# Mutating a minibinder against a YhcH/YjgK/YiaL family protein

The target is a YhcH/YjgK/YiaL family protein from Dielma fastidiosa.

Target sequence: MIYDTLNNMHLYKGIHPNLDRVIEMIQTHDLSQLPMGKTIIEEDLCWVNRMTYQTKPQAECRFEAHRLYGDVQISLIGCEYMGYTPLADIKLCDDYDPDRDIVHGSGSPLTLCCLNQQMAAVFFAEDAHMAKINPSLETVDKLCFKFKL

Starting binder: GLLAELAREVVRRLSEFLRENFPDLKFDVEAENNGGGFLELTLTFVSPEEEQIVEKLKDFLKDLDIELGDDVIGEIEVKFGPDRRVRVRLRIRR

The predicted pose of the binder on its target:
Amino acid sequence: MIYDTLNNMHLYKGIHPNLDRVIEMIQTHDLSQLPMGKTIIEEDLCWVNRMTYQTKPQAECRFEAHRLYGDVQISLIGCEYMGYTPLADIKLCDDYDPDRDIVHGSGSPLTLCCLNQQMAAVFFAEDAHMAKINPSLETVDKLCFKFKL
Amino acid sequence: GLLAELAREVVRRLSEFLRENFPDLKFDVEAENNGGGFLELTLTFVSPEEEQIVEKLKDFLKDLDIELGDDVIGEIEVKFGPDRRVRVRLRIRR
């Protein structure tokens, strides 16, 4: 996984061509102008989903992981904590759903990363992540970029 | 934009209502655009008191719609699923 400032995302160019597309969009667009819902960056390769949700206590959150797409996660409004641990360290709760590209699990986060307006988090297929963590009542306006691995 | 700000306010107000009136309720609320020119807000929860919660929720949403200017919170759909799971969907428009 990568956890760094938005201003430093250019340092991660060259890891994957579809991650490069996401980084380029982050650097060249006013992300606050993205419409709610899905915006295609490159058909089948990259898109961004803008959504809003309420944060929850960590005990109510679960891990997820993806096999086909990596994530770049950015909070436009509000703060949450993103739990991280290696996928190998979680106990799976369900079977992988190939239509949604998702599997869920339980476990303890190895770390919690504060996702405020200055930070980005990148999750690859070997990374399990836990979203929506914040015991304070915060409403988060979230971007989730998908990039084909 | 204006629709995104409205969605965030409805999510915030709904979440606040649920925590104040049902402090032990575990719920998930999210707003997204599934097409059609409006936002869809989805609330999910599991509770043995699901009918009481839905009744109070409908009253709250009616009052909130009036406060927001009427015809902002549209069609409210409630589905009772297996394992006492409830899904409430509503449309947000301006």

Every structure and every effect on binding described here is a computed prediction, not a measurement.

## S15Q and F27Y

The starting binder is the reference for the first design, which makes two mutations. S15, on the binder's first helix, rests against the target's Q54 and hydrogen-bonds to it. F27, in a binder loop, only grazes the target's K56.

For this binder, the pair is predicted to hinder binding severely. The variant has no reliable placement on the target, so there are no new contacts to read. Glutamine may be too long for a spot where serine already reaches its partner, but the tyrosine could also be responsible. Neither mutation is kept.

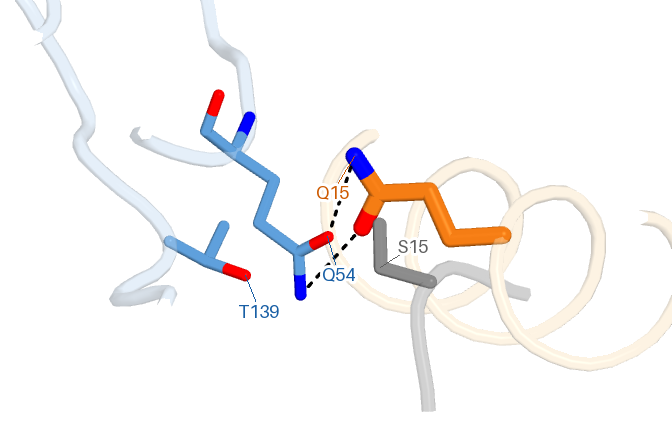
S15Q near the target's Q54 and T139, with the old side chain in gray, the new one in orange and target residues in blue. Here and below, any dashes link polar atoms that lie close in one sampled model; the text follows the consensus of the predictions, so the two can differ.

## A7G

A7 sits on the binder's first helix, in faint contact with the target's T52. Glycine removes its methyl group.

Judged against the reference, the A7G variant's predicted hold on the target is looser, and its docking is uncertain. Glycine tends to destabilize helices, so the cost may come as much from a floppier helix as from the missing methyl. Alanine stays.

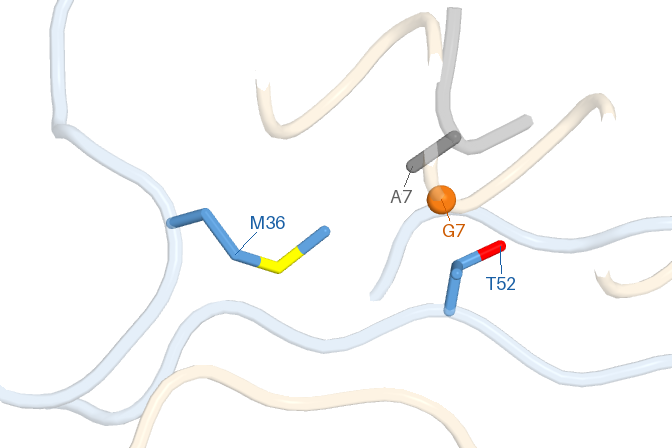
A7G with the target's M36 and T52.

## R8H

One step along the helix, the binder's R8 lies against the target's I77, T139 and D141. Histidine replaces its long, flexible side chain with a compact ring.

Predicted binding after R8H is far better than that of the reference. H8 keeps the same neighbors and adds a hydrogen bond to D141. Elsewhere, the binder's R12 now meets the target's T139, and its V29 settles against the target's Q54.

Arginine might look like the natural partner for an aspartate, yet R8 forms no salt bridge with D141 in the model. The shorter histidine probably presents its polar group at a more suitable distance and lets the surrounding residues seat more closely. The R8H design becomes the reference.

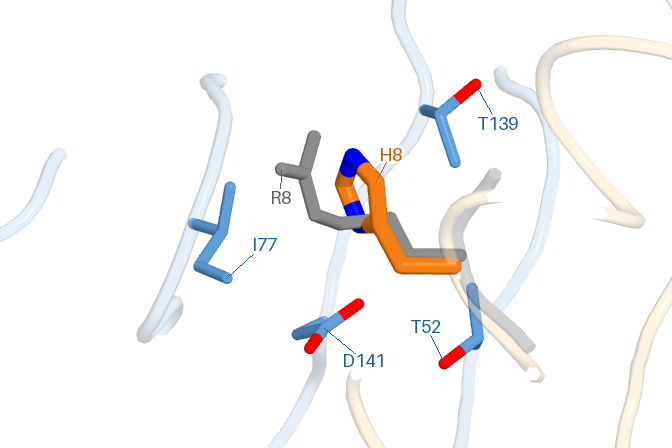
R8H among the target's T52, I77, T139 and D141.

## A7M

In the new reference, the binder's A7 rests against the target's M36. Methionine offers a longer, flexible hydrophobic side chain at this position.

If I had to sum up the prediction for A7M in a word, it'd be worse. M7 only brushes the target's M36 and T52, and the binder's V29 loses its side-chain contact with Q54. The added length apparently finds no pocket to fill and may nudge the binder out of place. A7 is retained.

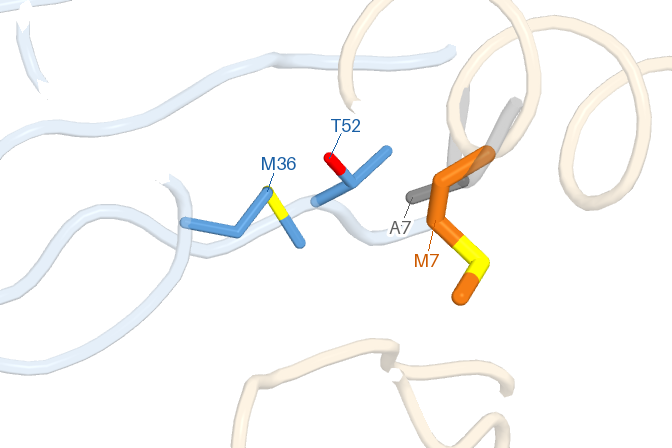
A7M beside the target's M36 and T52.

## A7L

This design swaps the same alanine, the binder residue next to the target's M36, for leucine, which is branched and well suited to helices.

For this binder, A7L is expected to hinder binding greatly. L7 still lies against M36, but the neighboring H8 loses both its hydrogen bond and its packing with the target's D141, and the binder's V29 no longer leans on Q54. Those losses suggest that bulk at position 7 shifts the helix and pulls the histidine from its partner. The reference is unchanged.

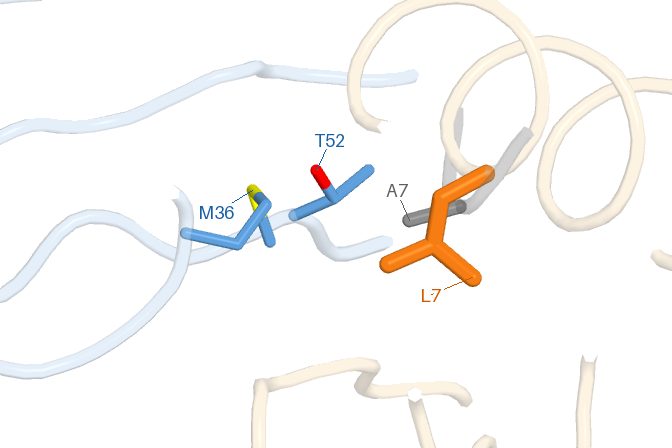
A7L alongside the target's M36 and T52.

## K26Y

K26, in the binder loop before the first strand, lies against the target's E60. Tyrosine trades its positive charge for an aromatic ring.

Against the reference, the K26Y variant has a looser predicted hold on the target. Y26 also lies against E60, so the contacts alone don't explain the drop. One possibility is that lysine enjoys a general attraction to the glutamate, even without a salt bridge. K26 stays.

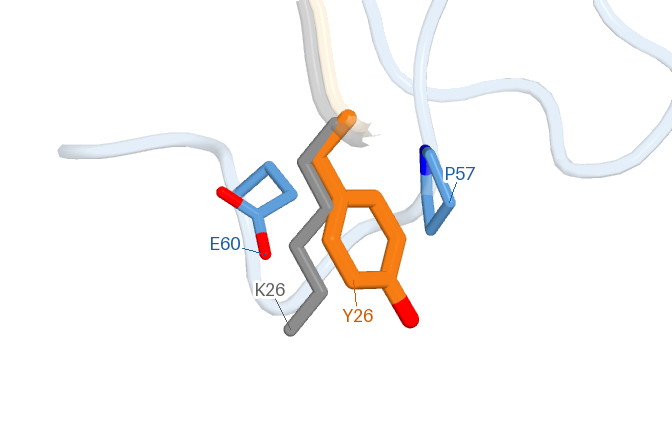
K26Y near the target's P57 and E60.

## L3I and E32A

Both of these binder residues are at the fringe of the interface. L3, early in the first helix, skims the target's M36, while E32, on the first strand, lightly touches the target's M36 and M51.

Modelled binding after L3I and E32A is worse than that of the reference. I3 and A32 make the same faint contacts as before, which leaves the cause unclear. Isoleucine is less comfortable in a helix than leucine, and alanine is a modest strand former, but this design can't separate the two effects. Both are dropped.

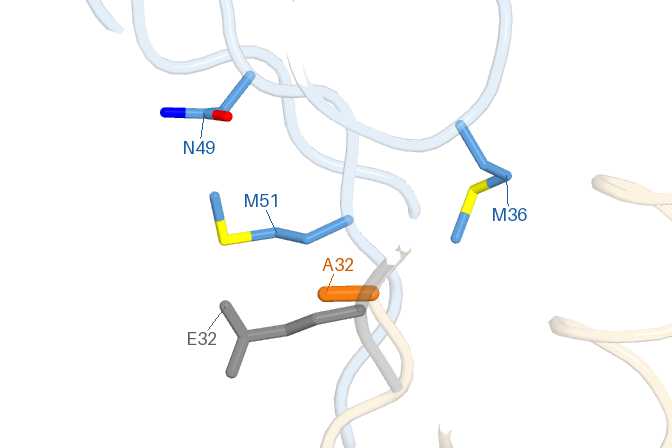
E32A with the target's M36, N49 and M51.

## L3V and A31G

Here the binder's L3, with its light touch on the target's M36, becomes valine. A31, whose backbone hydrogen-bonds to that of the target's T52 as the two strands pair, becomes glycine.

Summed up briefly, the prediction is much worse. V3 has no consistent contact with the target, although G31 keeps the backbone bond. The binder also loses V11's contact with T52 and N33's hydrogen bond to the backbone of M36. A more flexible strand, a less stable helix or both could loosen this region. Neither mutation is carried forward.

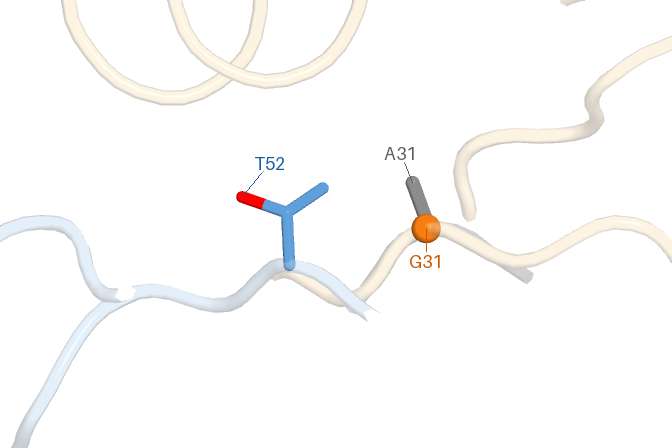
A31G across from the target's T52.

## A7Q and F27D

This design puts polar side chains in place of two nonpolar ones on the binder. A7 rests on the target's M36, and F27 now has glancing contacts with the target's Q54, K56 and E60.

For this binder, the two together are predicted to hinder binding badly, and no dependable bound arrangement emerges. Glutamine may crowd position 7, as methionine and leucine seem to. Aspartate also removes a large ring that may support the binder's own fold, so the blame can't be assigned. The reference stands.

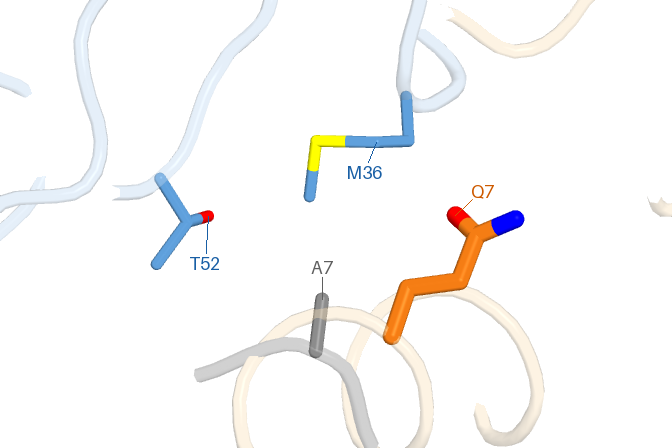
A7Q close to the target's M36 and T52.

## A7T and E30R

The binder's A7, beside the target's M36, now becomes threonine. E30, on the first strand, lies against the target's Y53 and forms a salt bridge with its K132; arginine reverses that charge.

Compared with the reference, this variant's computed hold on the target is far looser, and its position can't be trusted. Arginine could be repelled by K132, while threonine branches close to the backbone and fits helices poorly. Either or both may matter, and both are discarded.

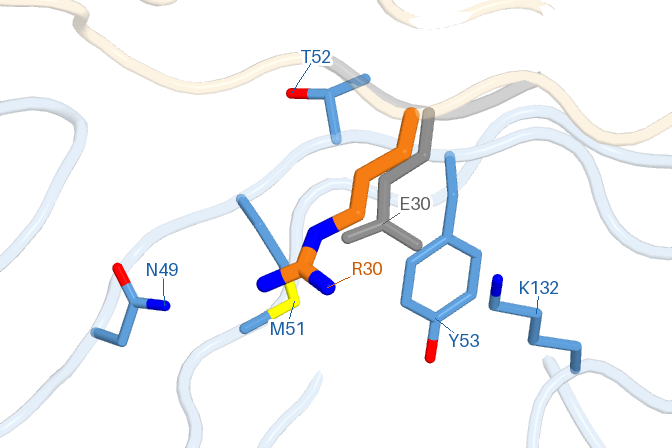
E30R with the target's N49, M51, T52, Y53 and K132.

## N33D

N33, in the loop after the binder's first strand, hydrogen-bonds to the backbone of the target's M36 and nestles against the target's M36 and G37. Aspartate has nearly the same shape but carries a negative charge.

Binding after N33D is predicted to be worse than that of the reference. D33 stays against M36 but loses the hydrogen bond and the contact with G37. Asparagine's amide can donate a hydrogen bond to a backbone carbonyl, which a charged aspartate cannot, and that is the likely difference. N33 remains.

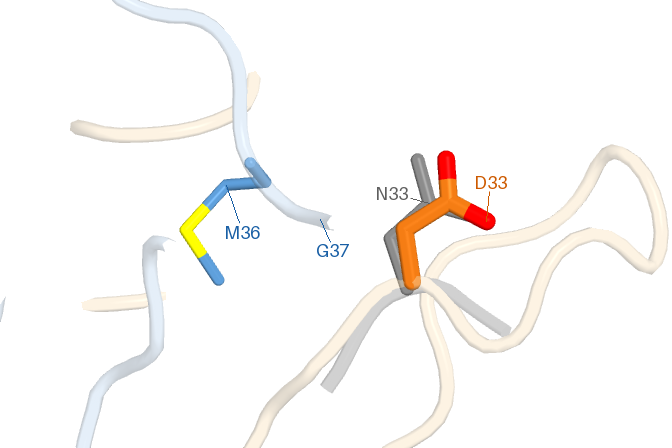
N33D next to the target's M36 and G37.

## D28E

D28, on the binder's first strand, forms salt bridges with the target's K56 and K132. Glutamate keeps the charge and adds a methylene group.

In a word, the prediction for D28E is worse. E28 bridges the same lysines, so the contacts give no clear reason. The longer side chain may have to give up more freedom, or adopt a less comfortable shape, to reach them. Aspartate is kept.

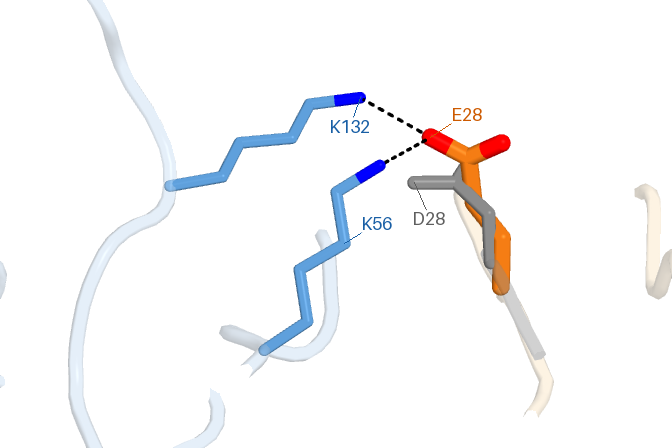
D28E with the target's K56 and K132.

## V29Y

The binder's V29 pairs with the target's Q54 through a backbone hydrogen bond and also leans on it with its side chain. Tyrosine is much larger and ends in a hydroxyl group.

For this binder, V29Y is expected to hinder binding heavily. The binder docks in a different way, and Y29 has no lasting contact with the target. The ring probably cannot fit while the strands remain paired, showing how a side chain can disrupt even a backbone interaction. V29 stays.

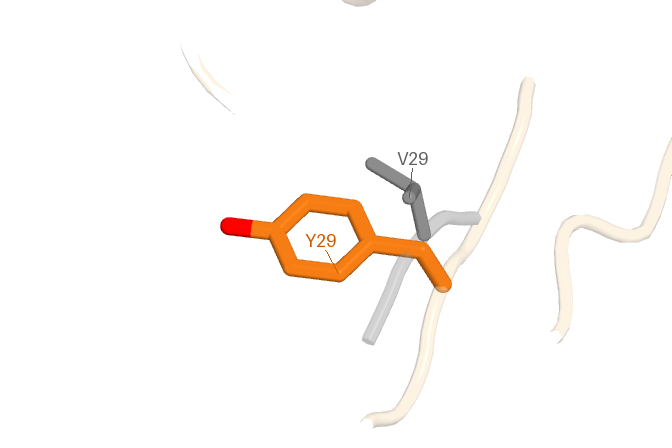
V29Y, with the old binder laid onto the new pose and no target residue near enough to draw.

## H8K

The binder's H8 sits against the target's I77, T139 and D141, hydrogen-bonding to the aspartate. Lysine puts a long, positively charged side chain there.

Judged against the reference, the H8K variant's predicted hold is far looser, with no convincing bound structure. Both lysine and arginine fare much less well than histidine, which suggests that this site responds to compact shape and hydrogen-bond geometry more than to positive charge. H8 is retained.

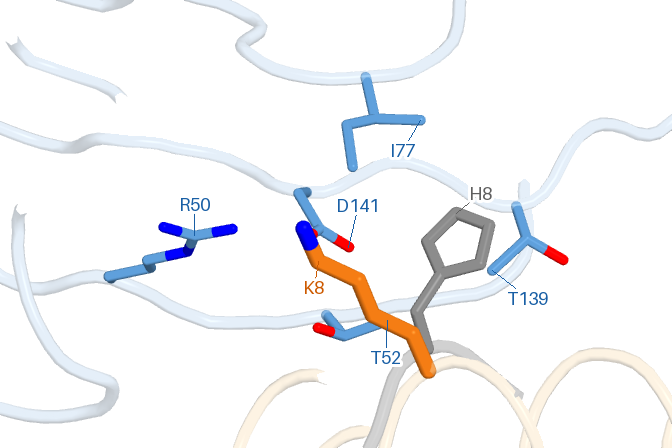
H8K, with the variant laid onto the earlier design's pose, among the target's R50, T52, I77, T139 and D141.

## E30I and L39I

Two binder strand residues become isoleucine. E30 lies against the target's Y53 and salt-bridges to its K132, while L39, on the second strand, rests on the target's M36.

Predicted binding after E30I and L39I is better than that of the reference. I30 gives up the salt bridge but keeps Y53 and gains the target's M51, and I39 still meets M36. Hydrophobic contact with M51 and Y53 may be worth more than an exposed ion pair, and isoleucine favors strands at both positions. Neither mutation is tested alone, so they share the credit. This design becomes the reference.

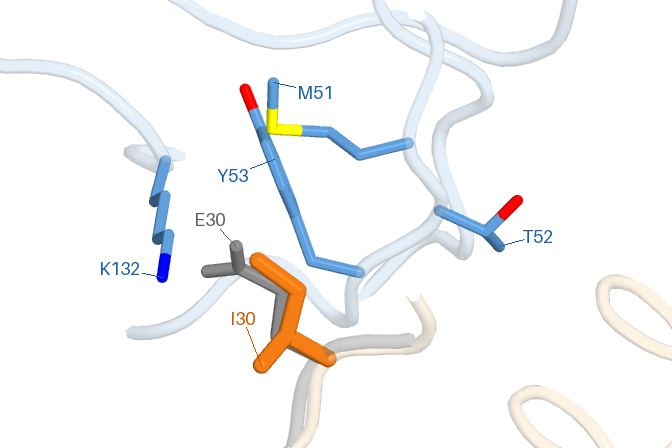
E30I with the target's M51, T52, Y53 and K132.

## V29I and G37N

The binder's V29, which contacts the target's Q54 through both backbone and side chain, grows by one carbon. The binder's own G37, a loop residue with no regular target contact, becomes asparagine.

If I had to give the prediction in a word, it'd be neutral. I29 keeps the backbone bond but not the side-chain contact with Q54, and the binder's I30 loses the target's M51. N37 stays clear of the target. The preserved strand pairing may be why the result changes so little. The mutations are not adopted.

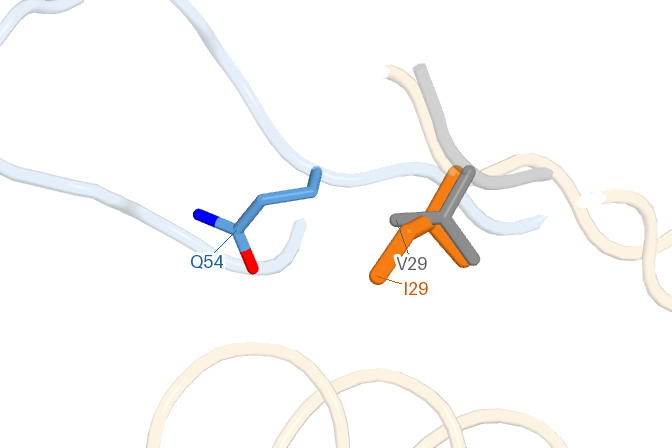
V29I opposite the target's Q54.

## V29I

This design changes only the binder's V29, the strand residue paired with and resting against the target's Q54.

For this binder, V29I is predicted to be binding-neutral. Again the backbone bond survives, while the side-chain contact with Q54 and I30's contact with M51 disappear. Those shifts therefore follow from V29I, and G37N appears to add little. Position 29 seems to tolerate a small increase in size, though not tyrosine's bulk. The reference keeps valine.

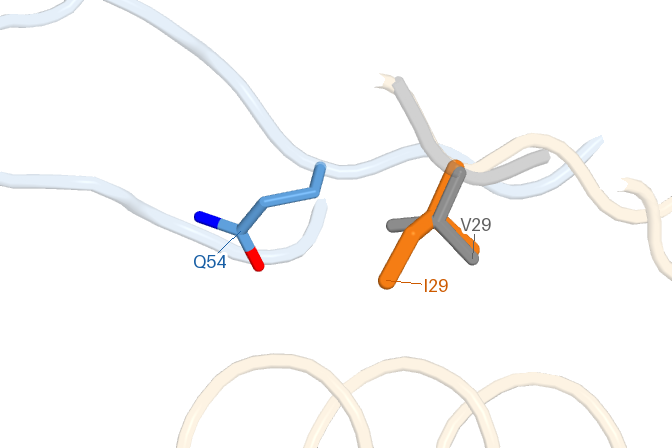
V29I as a single mutation, with the target's Q54.

## What the predictions favor

The best design overall carries R8H, E30I and L39I. It has a confidently modelled interface and is predicted to bind far better than the starting binder.

Final binder: GLLAELAHEVVRRLSEFLRENFPDLKFDVIAENNGGGFIELTLTFVSPEEEQIVEKLKDFLKDLDIELGDDVIGEIEVKFGPDRRVRVRLRIRR

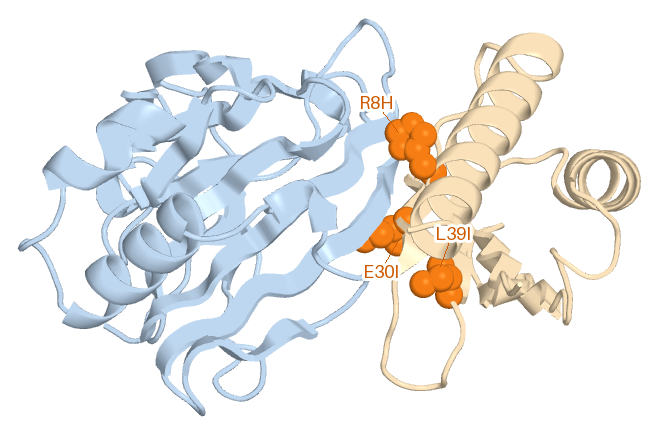
The whole final complex, with the target in pale blue, the binder in pale orange and the side chains that differ from the start as orange spheres.

The predictions favor a binder that lays a helix and a strand against this target. On the helix, the clearest gain is histidine at position 8, which fits against the target's T52, I77, T139 and D141 and hydrogen-bonds to the aspartate. Longer cationic side chains are disfavored there. Position 7 prefers alanine: glycine, methionine and leucine each lower predicted binding, as do the paired mutations containing glutamine or threonine. The binder's V11, R12, S15 and R19 extend the helix's contact across the target's T52 to Q54, L137 and T139, though none is tested alone.

On the strand, the binder's V29 and A31 pair their backbones with the target's Q54 and T52. Position 29 suits valine or isoleucine, and tyrosine is one to avoid. Aspartate is preferred to glutamate at position 28, facing the target's K56 and K132. Isoleucine at 30, against the target's M51 and Y53, is favored in combination with isoleucine at 39, against its M36.

In the binder's loops, the predictions favor asparagine at 33, able to donate a hydrogen bond to the target's M36 backbone, and lysine over tyrosine at 26, near the target's E60. Overall, they reward side chains that fit closely without disturbing the helix or the strand pairing, and give little encouragement to adding bulk or charge for its own sake.